Questions on a Designed Binder

The target is an HTH cro/C1-type domain-containing protein from Bacteroidota.
Target sequence: MDERIVKIAERVRQLRKEKGYVSYDYFAWENKIPRVQYWRMEKGTNFTIKNLLRILDAHDMTLKEFFEGIED
Starting binder sequence: SRRRKMIRLARKLLRQIASEYGQSDAVVREALAEALDEFGIPADADDDADADDDDDVSVDDVDNNNLFIMILYKAARIIIRAA

Co-folded model of the target and the binder:
């Protein structure tokens, strides 16, 4: 799996944890993201831009802010 | 075409990022071209930005996958580093 995808998926997971959600299922349900699609985003196995933007909206975050927060 | 829609969506999103830094459209187009080249994606011969309205492209119009996200990430990093 590409290193860049790993970093993006880890940031998605970290943002959920920082919000205090232990369960990805509950986070996905509360933010109206299909559970399987959200799980794939956190695992980096099948990203979609549509779901990424939904996740960023849940965190009140722009694409600029999201990509800025990913370290080289 | 599917590739054309993908490129249009990427450009639309990169323009949003670039506007937050005050970067020009030329920087966006150069960053996207470099990212596409890295992944071996040939530029559409008629990829004139004025030929299609990028605002008409939707995230639902692109068959999104990890490749699209990697292209977007690469191009966004170029724009960020240029700022």
């Amino acid at each position: 799996m590409d290193e860049r995808i790993v970093k993006i998926a880890e940031r998605v997971r970290q943002l959920r944890k920082e919000k205090g959600y232990v369960s990805y299922d509950y986070f996905a349900w509360e933010n109206k993201i299909p559970r399987v699609q959200y799980w794939r985003m956190e695992k980096g196995t099948n990203f979609t831009i549509k779901n990424l933007l939904r996740i960023l909206d849940a965190h009140d975050m722009t694409l600029k802010e999201f990509f800025e927060g990913i370290e080289d | 075409s599917r590739r054309r829609k993908m490129i249009r969506l990427a450009r639309k999103l990169l323009r949003q990022i670039a506007s937050e830094y005050g970067q020009s459209d030329a920087v966006v187009r150069e960053a996207l071209a470099e990212a596409l080249d890295e992944f071996g994606i040939p530029a559409d011969a008629d990829d004139d930005a004025d030929a299609d309205d990028d605002d008409d492209v939707s995230v639902d119009d692109v068959d999104n996958n990890n490749l699209f996200i990697m292209i977007l990430y690469k191009a966004a990093r170029i724009i960020i580093r240029a700022a």
Every structure and every change in binding described here is computed by a structure prediction model, and none has been measured in a laboratory.

1. Does Asn65Gln make this design a weaker binder of the target? Prediction: no, binding is about the same, so the starting design stays as the reference, the best design so far. Residue 65 lies in the loop before the binder's third helix, where Asn65 only grazes the target's Asn46 and Phe47. Gln65 rests against the target's Thr48, and its side chain hydrogen-bonds to the backbone of Ile49. Meanwhile the neighbouring binder residue Asn66 loses its packing on Ile5 and its hydrogen bonds to the backbone of Gly44 and Phe47. The likely reading is a trade of polar contacts, with no net gain.

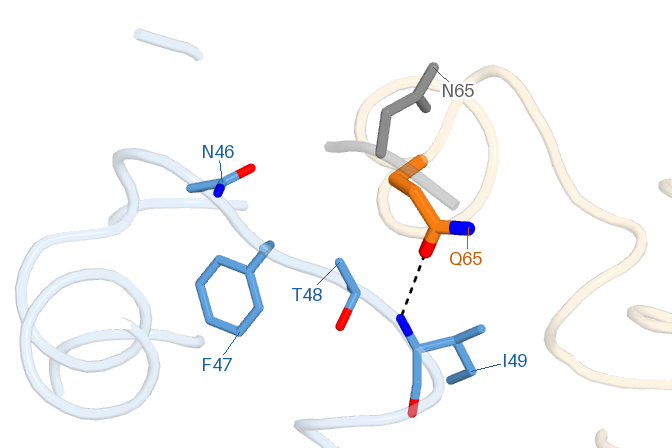
Asn65Gln, with the old side chain in gray, the new one in orange and the target's Asn46, Phe47, Thr48 and Ile49 in blue. These views use one predicted model apiece and draw its polar contacts as dashes; some don't hold up in repeat predictions, and the text doesn't count them.

2. What happens to binding in the Arg77Phe variant? Prediction: it likely stays put, and the reference is kept. Arg77, on the binder's third helix, forms a salt bridge with the target's Asp72. Phe77 cannot, and packs on Phe67 and Glu71 instead. The binder's Arg81 also lets go of Asp72. Presumably the new aromatic contact with Phe67 makes up for the lost charge pairing.

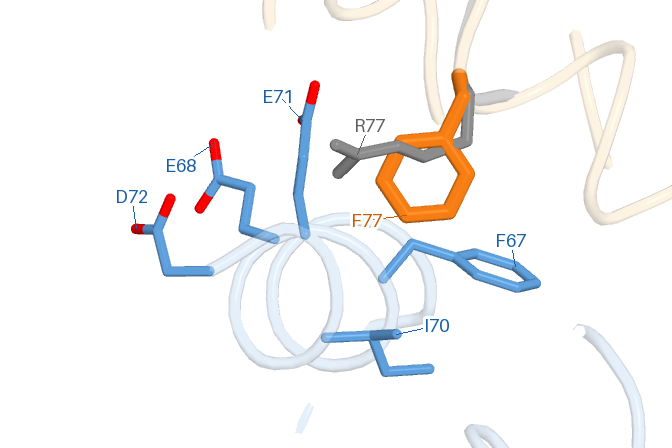
Arg77Phe beside the target's Phe67, Glu68, Ile70, Glu71 and Asp72.

3. Which direction does the affinity for the target move with Leu13Met/Phe39Trp/Phe68Arg? Prediction: downward, and by a large margin, so the reference stands. In the reference, Leu13 on the first helix packs on the target's Ile49 and Leu63, Phe39 on the second helix lies against Arg4, and Phe68 on the third covers Ile49. The model finds no reliable placement for the variant, so there are no new contacts to read. Arg68 would put a charge against greasy Ile49, a plausible problem, but the three substitutions came together and the blame cannot be assigned.

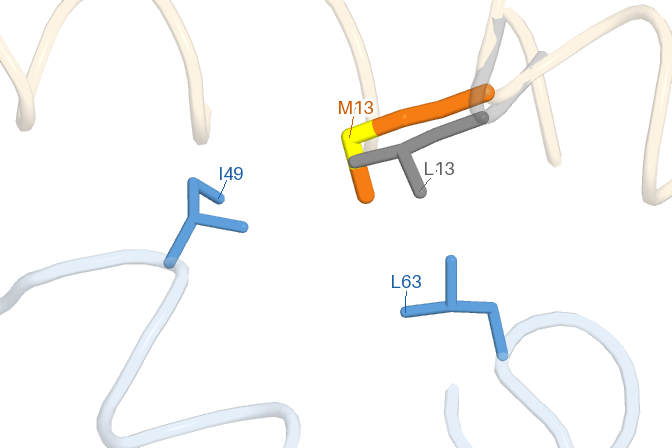
Leu13Met near the target's Ile49 and Leu63.

4. Can the Leu72Asp variant out-bind the reference? Prediction: no, it falls far short, and the reference is unchanged. Leu72 sits on the third helix and packs on the target's Phe67. With Asp72 in the binder, the model loses confidence in how the two proteins fit together. This is a single substitution, so the effect belongs to it. The likely reason is that a charged side chain is a poor partner for an aromatic ring that had been covered by a greasy one.

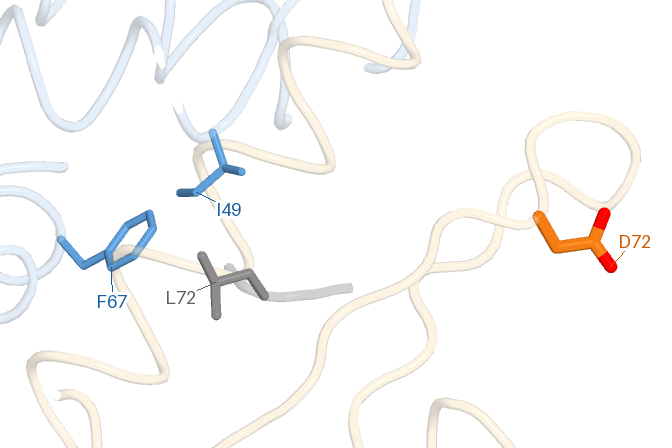
Leu72Asp, laid onto the reference's pose, with the target's Ile49 and Phe67.

5. Does the Glu20Tyr/Phe39Asp/Arg81Gly variant weaken or strengthen the association of the binder with the target? Prediction: it does neither, and the reference remains. On the first helix, Glu20 touches Thr62 and Lys64, while Tyr20 keeps only Lys64. On the second, Phe39 packs on the target's Arg4, whereas Asp39 forms a salt bridge with it, as the binder's Glu38 gives up its own. On the third, Arg81 pairs with the target's Asp72, and Gly81 has no side chain to do so. Met70 of the binder also gains packing and a backbone hydrogen bond to Arg4. Gains and losses seem to cancel, though the separate contributions are hidden.

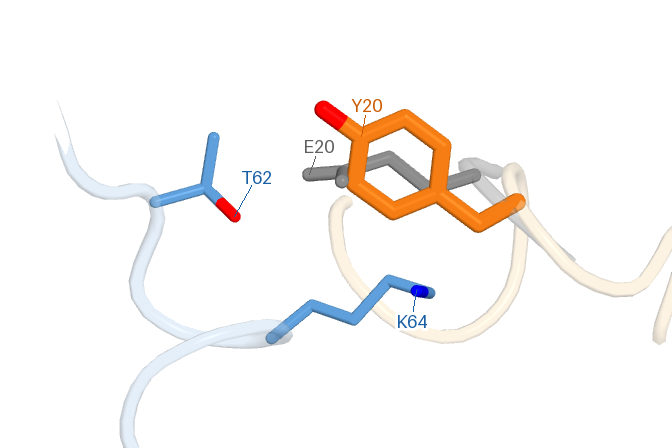
Glu20Tyr beside the target's Thr62 and Lys64.

6. Does Phe39Ser make this design a weaker binder? Prediction: no, binding is about the same, and the reference is kept. Phe39, on the second helix, packs on the target's Arg4, and Ser39 makes no lasting contact. Glu38 also loses its salt bridge with Arg4, and the binder's Lys74 ends up near that same positive charge. That so much can be lost around Arg4 at no predicted cost suggests these contacts contribute little.

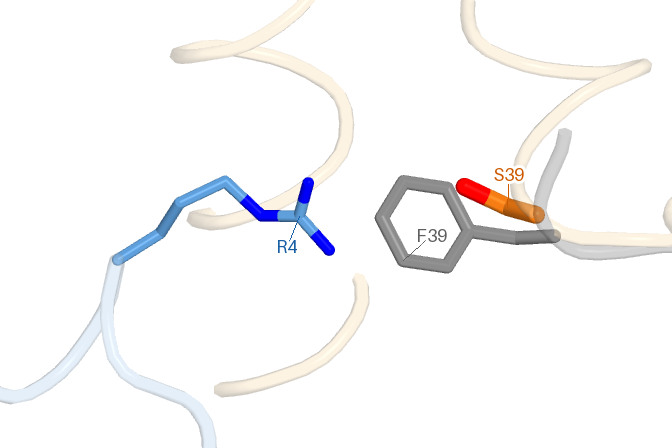
Phe39Ser near the target's Arg4.

7. What happens to binding in the Leu13Arg/Leu72Gly/Tyr73Phe variant? Prediction: it likely goes down, and steeply, so the reference holds. Leu13 covers Ile49 and Leu63, Leu72 covers Phe67, and Tyr73, also on the third helix, reaches the target's Arg4, Ile8, Phe67 and Ile70. The variant has no trustworthy bound arrangement. Two greasy side chains are gone, one replaced by a charge and one by nothing, which probably strips the interface of nonpolar contact. Which substitution matters most is not resolved.

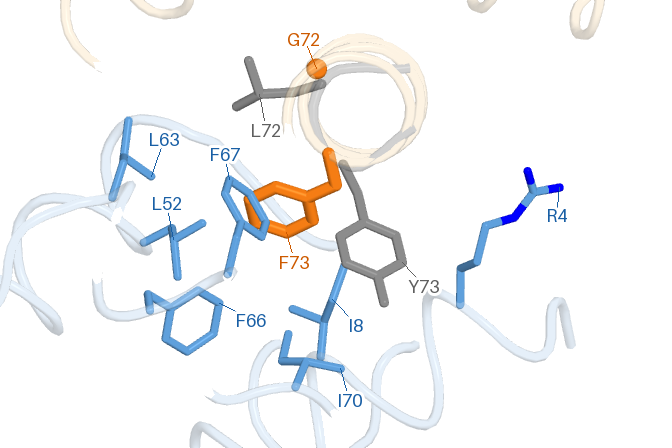
Leu72Gly and Tyr73Phe, laid onto the reference's pose, with the target's Arg4, Ile8, Leu52, Leu63, Phe66, Phe67 and Ile70.

8. Which direction does the affinity move with Ile69Arg? Prediction: sharply downward, and the reference stays. Ile69, on the third helix, packs on the target's Ile5, Phe47 and Ile49, all nonpolar. With Arg69 the predicted complex is no longer well defined. One substitution is responsible, and the likely cause is a positive charge placed in a greasy pocket of contacts.

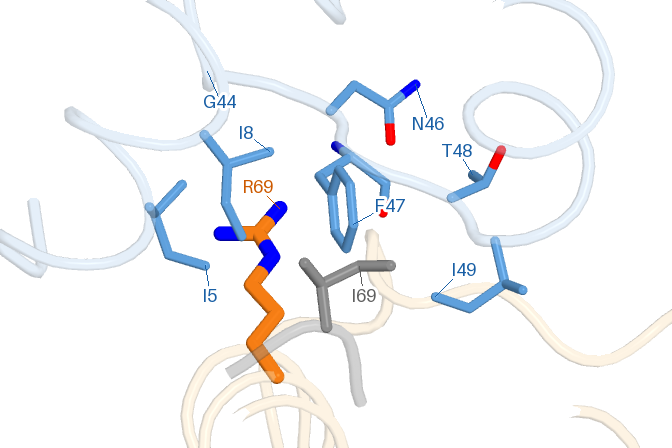
Ile69Arg among the target's Ile5, Ile8, Gly44, Asn46, Phe47, Thr48 and Ile49.

9. Can the Leu9Met/Tyr21Trp/Asp60Asn variant out-bind the reference? Prediction: no, it falls short, and the reference remains. Leu9, on the first helix, merely brushes Ile49, and Met9 loses even that. Tyr21, on the same helix, packs on Lys64 and Glu68 and hydrogen-bonds to Glu68, while Trp21 keeps only Lys64. In the loop before the third helix, Asp60 has a salt bridge with the target's Lys50, and Asn60 has a hydrogen bond in its place. Val59 also loses Lys50, and Ile80 loses Phe67. The missing polar partnerships may explain the drop, but no single substitution can be blamed.

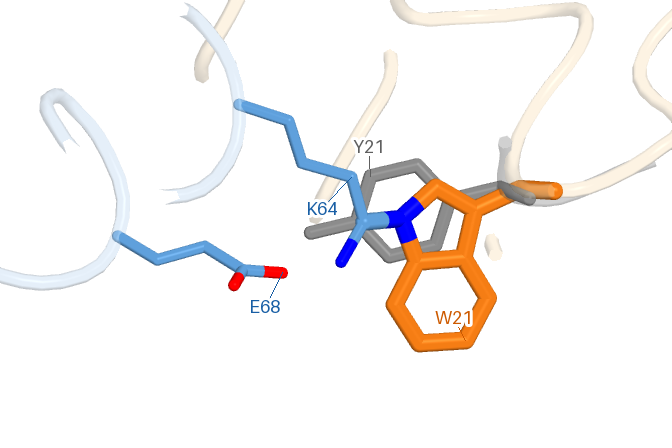
Tyr21Trp beside the target's Lys64 and Glu68.

10. Does the Asn64Lys variant weaken or strengthen the association? Prediction: neither, so the reference is retained. Asn64 sits in the loop before the third helix and has only glancing contact with Phe47, Thr48 and Ile49. Lys64 of the binder finds no steady partner, and Asn66 loses its hydrogen bonds to the backbone of Gly44 and Phe47. A residue that contributes little contact probably has little to lose.

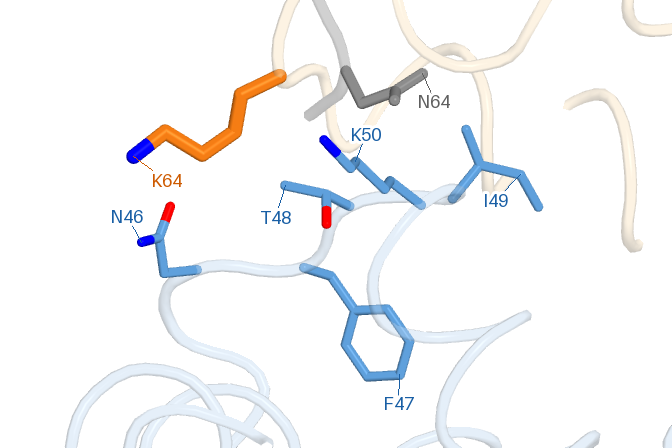
Asn64Lys near the target's Asn46, Phe47, Thr48, Ile49 and Lys50.

11. Does Glu20Lys make this design a weaker binder? Prediction: yes, far weaker, and the reference stands. Glu20, on the first helix, packs on the target's Thr62 and Lys64. Lys20 leaves the model without a dependable pose. The likely reason is charge, since a negative side chain beside Lys64 has become a positive one. Tyr20, which is neutral, was tolerated in an earlier combination.

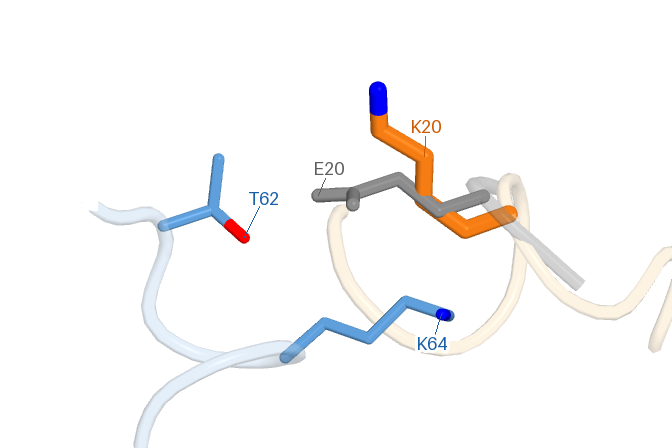
Glu20Lys beside the target's Thr62 and Lys64.

12. What happens to binding in the Ile80Glu variant? Prediction: it likely goes up, and this variant becomes the new reference. Ile80, near the end of the third helix, packs on the target's Phe67 and Glu68. Glu80 gives up that packing and sits close to Glu68, a like charge. Arg81 loses its salt bridge with Asp72, while the binder's Asn64 gains a side-chain hydrogen bond to the backbone of Ile49. On balance these contacts do not explain the improvement.

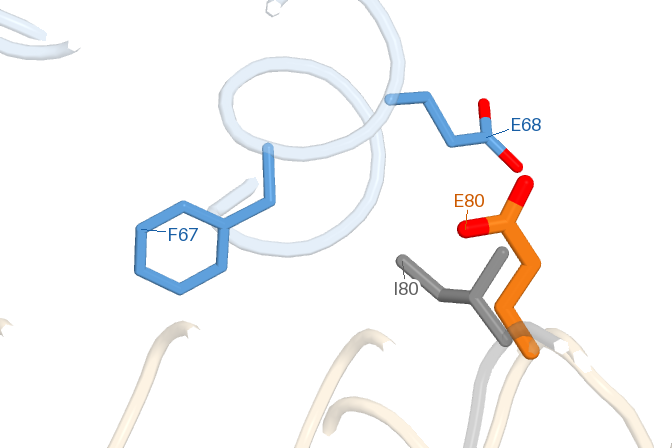
Ile80Glu near the target's Phe67 and Glu68.

13. Which direction does the affinity move with Asn66Gln/Ile69Leu/Met70Glu? Prediction: downward, so the Glu80 design stays as the reference. All three sit on the third helix. Gln66 still packs on Ile5 but drops Asn66's hydrogen bonds to the backbone of Gly44 and Phe47. Leu69 keeps Phe47 and Ile49 and exchanges Ile8 for Ile5. Glu70 stays against Asp2 and Ile5 and adds Arg4, but brings a negative charge close to Asp2. Elsewhere, Phe39 loses Arg4 and Tyr73 loses Ile8. Lost hydrogen bonds and charge repulsion are both plausible causes, and they cannot be separated.

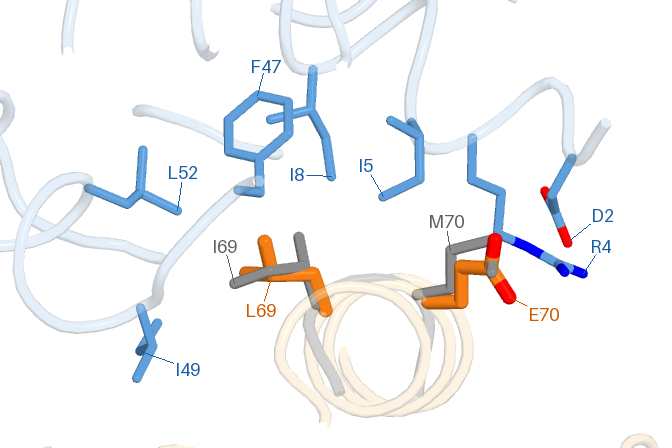
Ile69Leu and Met70Glu with the target's Asp2, Arg4, Ile5, Ile8, Phe47, Ile49 and Leu52.

14. Can the Arg77Lys variant out-bind the reference? Prediction: yes, it can, and it takes over as the reference. In the Glu80 design, the side chain of Arg77 hydrogen-bonds to the backbone of the target's Ile70. Lys77 does the same to both Phe67 and Ile70, and packs on Asp72. Arg81 regains its salt bridge with Asp72, and Glu80 now packs on Glu68. The added polar contacts at this end of the helix are a reasonable explanation.

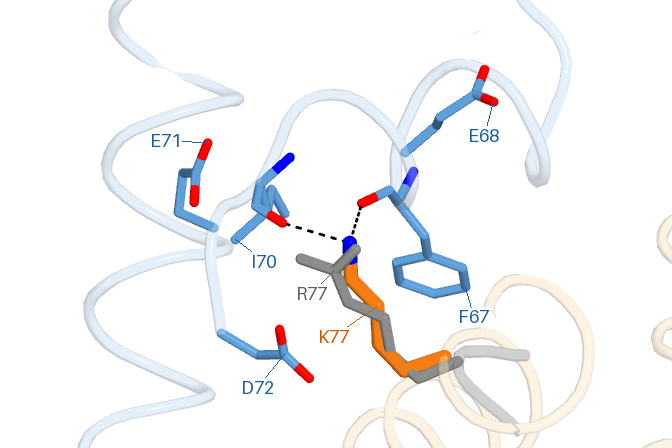
Arg77Lys beside the target's Phe67, Glu68, Ile70, Glu71 and Asp72.

15. Does the Leu13Tyr/Glu38Pro/Ile69Phe variant weaken or strengthen the association? Prediction: it strengthens it, and the variant becomes the reference. Tyr13 keeps Leu13's contacts with Ile49 and Leu63 and adds Leu53. Pro38 loses Glu38's salt bridge with Arg4. Phe69 gives up Ile5, keeps Ile8, Phe47 and Ile49, and adds Thr48. Met70 gains packing and a backbone hydrogen bond to Arg4, and Tyr73 reaches Lys7, although Ile17 loses Phe67, Phe39 loses Arg4 and Asn66 loses its hydrogen bond to Gly44. Larger aromatic side chains over a greasy surface may be what helps, but the three were not tested apart.

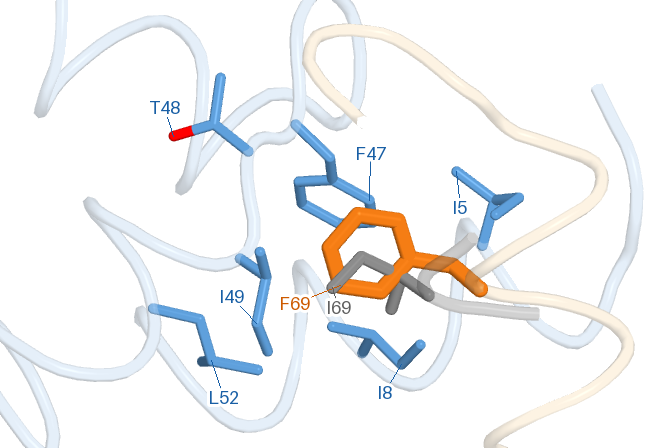
Ile69Phe among the target's Ile5, Ile8, Phe47, Thr48, Ile49 and Leu52.

16. Does Asp60Lys/Lys74Ile/Arg81Asn make this design a weaker binder? Prediction: no, binding is about the same, and the reference is kept. Lys60 loses Asp60's salt bridge with the target's Lys50, and Val59 loses Ile49 and Lys50. Ile74, on the third helix, packs on Arg4, which Lys74 only grazed. Asn81 loses Arg81's salt bridge with Asp72, and Met70 loses its backbone hydrogen bond to Arg4. Either the charge pairs count for little or Ile74 offsets them, and the combination cannot say which.

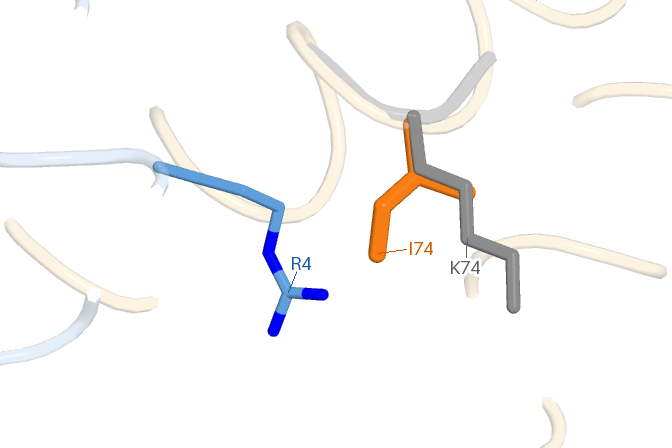
Lys74Ile near the target's Arg4.

17. What happens to binding in the Lys77Tyr variant? Prediction: it likely goes down, and by a lot, so the reference is unchanged. Lys77's side chain hydrogen-bonds to the backbone of Phe67 and Ile70. With Tyr77, no confident complex emerges. Losing those bonds may contribute, but Phe77 was tolerated in the starting design, so an aromatic ring here is not enough to explain the fall.

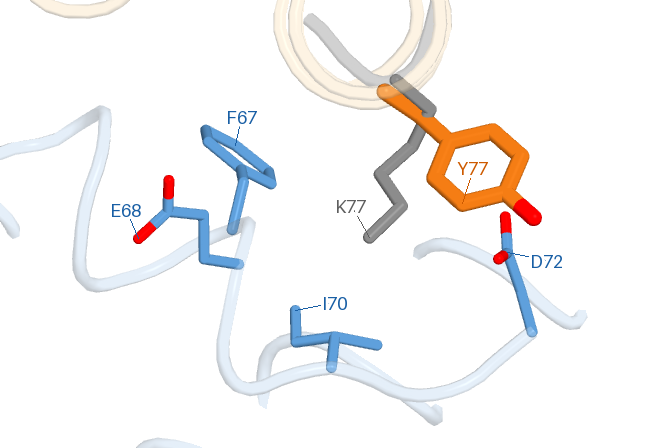
Lys77Tyr, laid onto the reference's pose, with the target's Phe67, Glu68, Ile70 and Asp72.

The overall best is therefore the variant from question 15, which carries Leu13Tyr, Glu38Pro, Ile69Phe, Arg77Lys and Ile80Glu relative to the start. It is predicted to bind far better than the starting design.
Final binder sequence: SRRRKMIRLARKYLRQIASEYGQSDAVVREALAEALDPFGIPADADDDADADDDDDVSVDDVDNNNLFFMILYKAAKIIERAA

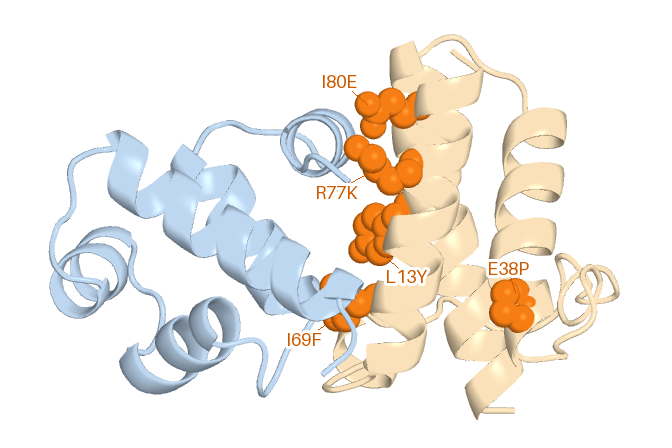
The whole final complex, with the target in pale blue, the binder in pale orange and the side chains that differ from the start as orange spheres.

What, then, does this target want from a binder? The predictions favor a greasy third helix. Position 72 needs a nonpolar side chain against Phe67, since Asp alone undoes the complex. Position 69 needs one over Phe47 and Ile49: Arg alone is ruinous there, and Phe appears in the best design. On the first helix, position 13 faces Ile49 and Leu63, and Tyr serves in the best design, though it was tested only alongside other substitutions.

Around the edges, charge matters. Position 20 sits by Lys64 and should avoid a positive side chain. Tyr21, with its hydrogen bond to Glu68, looks worth keeping, and a negative charge at position 70, near Asp2, looks risky, though both hints come from combinations. At position 77, Lys is favored over Arg, and Tyr is to be avoided in the final background. Glu is favored over Ile at position 80, for reasons the contacts leave open.

Other places are forgiving. Contacts from positions 38 and 39 to Arg4 can be lost without clear predicted cost, and the loop positions 64 and 65 tolerate the changes tried. The salt bridges from Asp60 and Arg81 also seem dispensable in some combinations, though neither was removed on its own.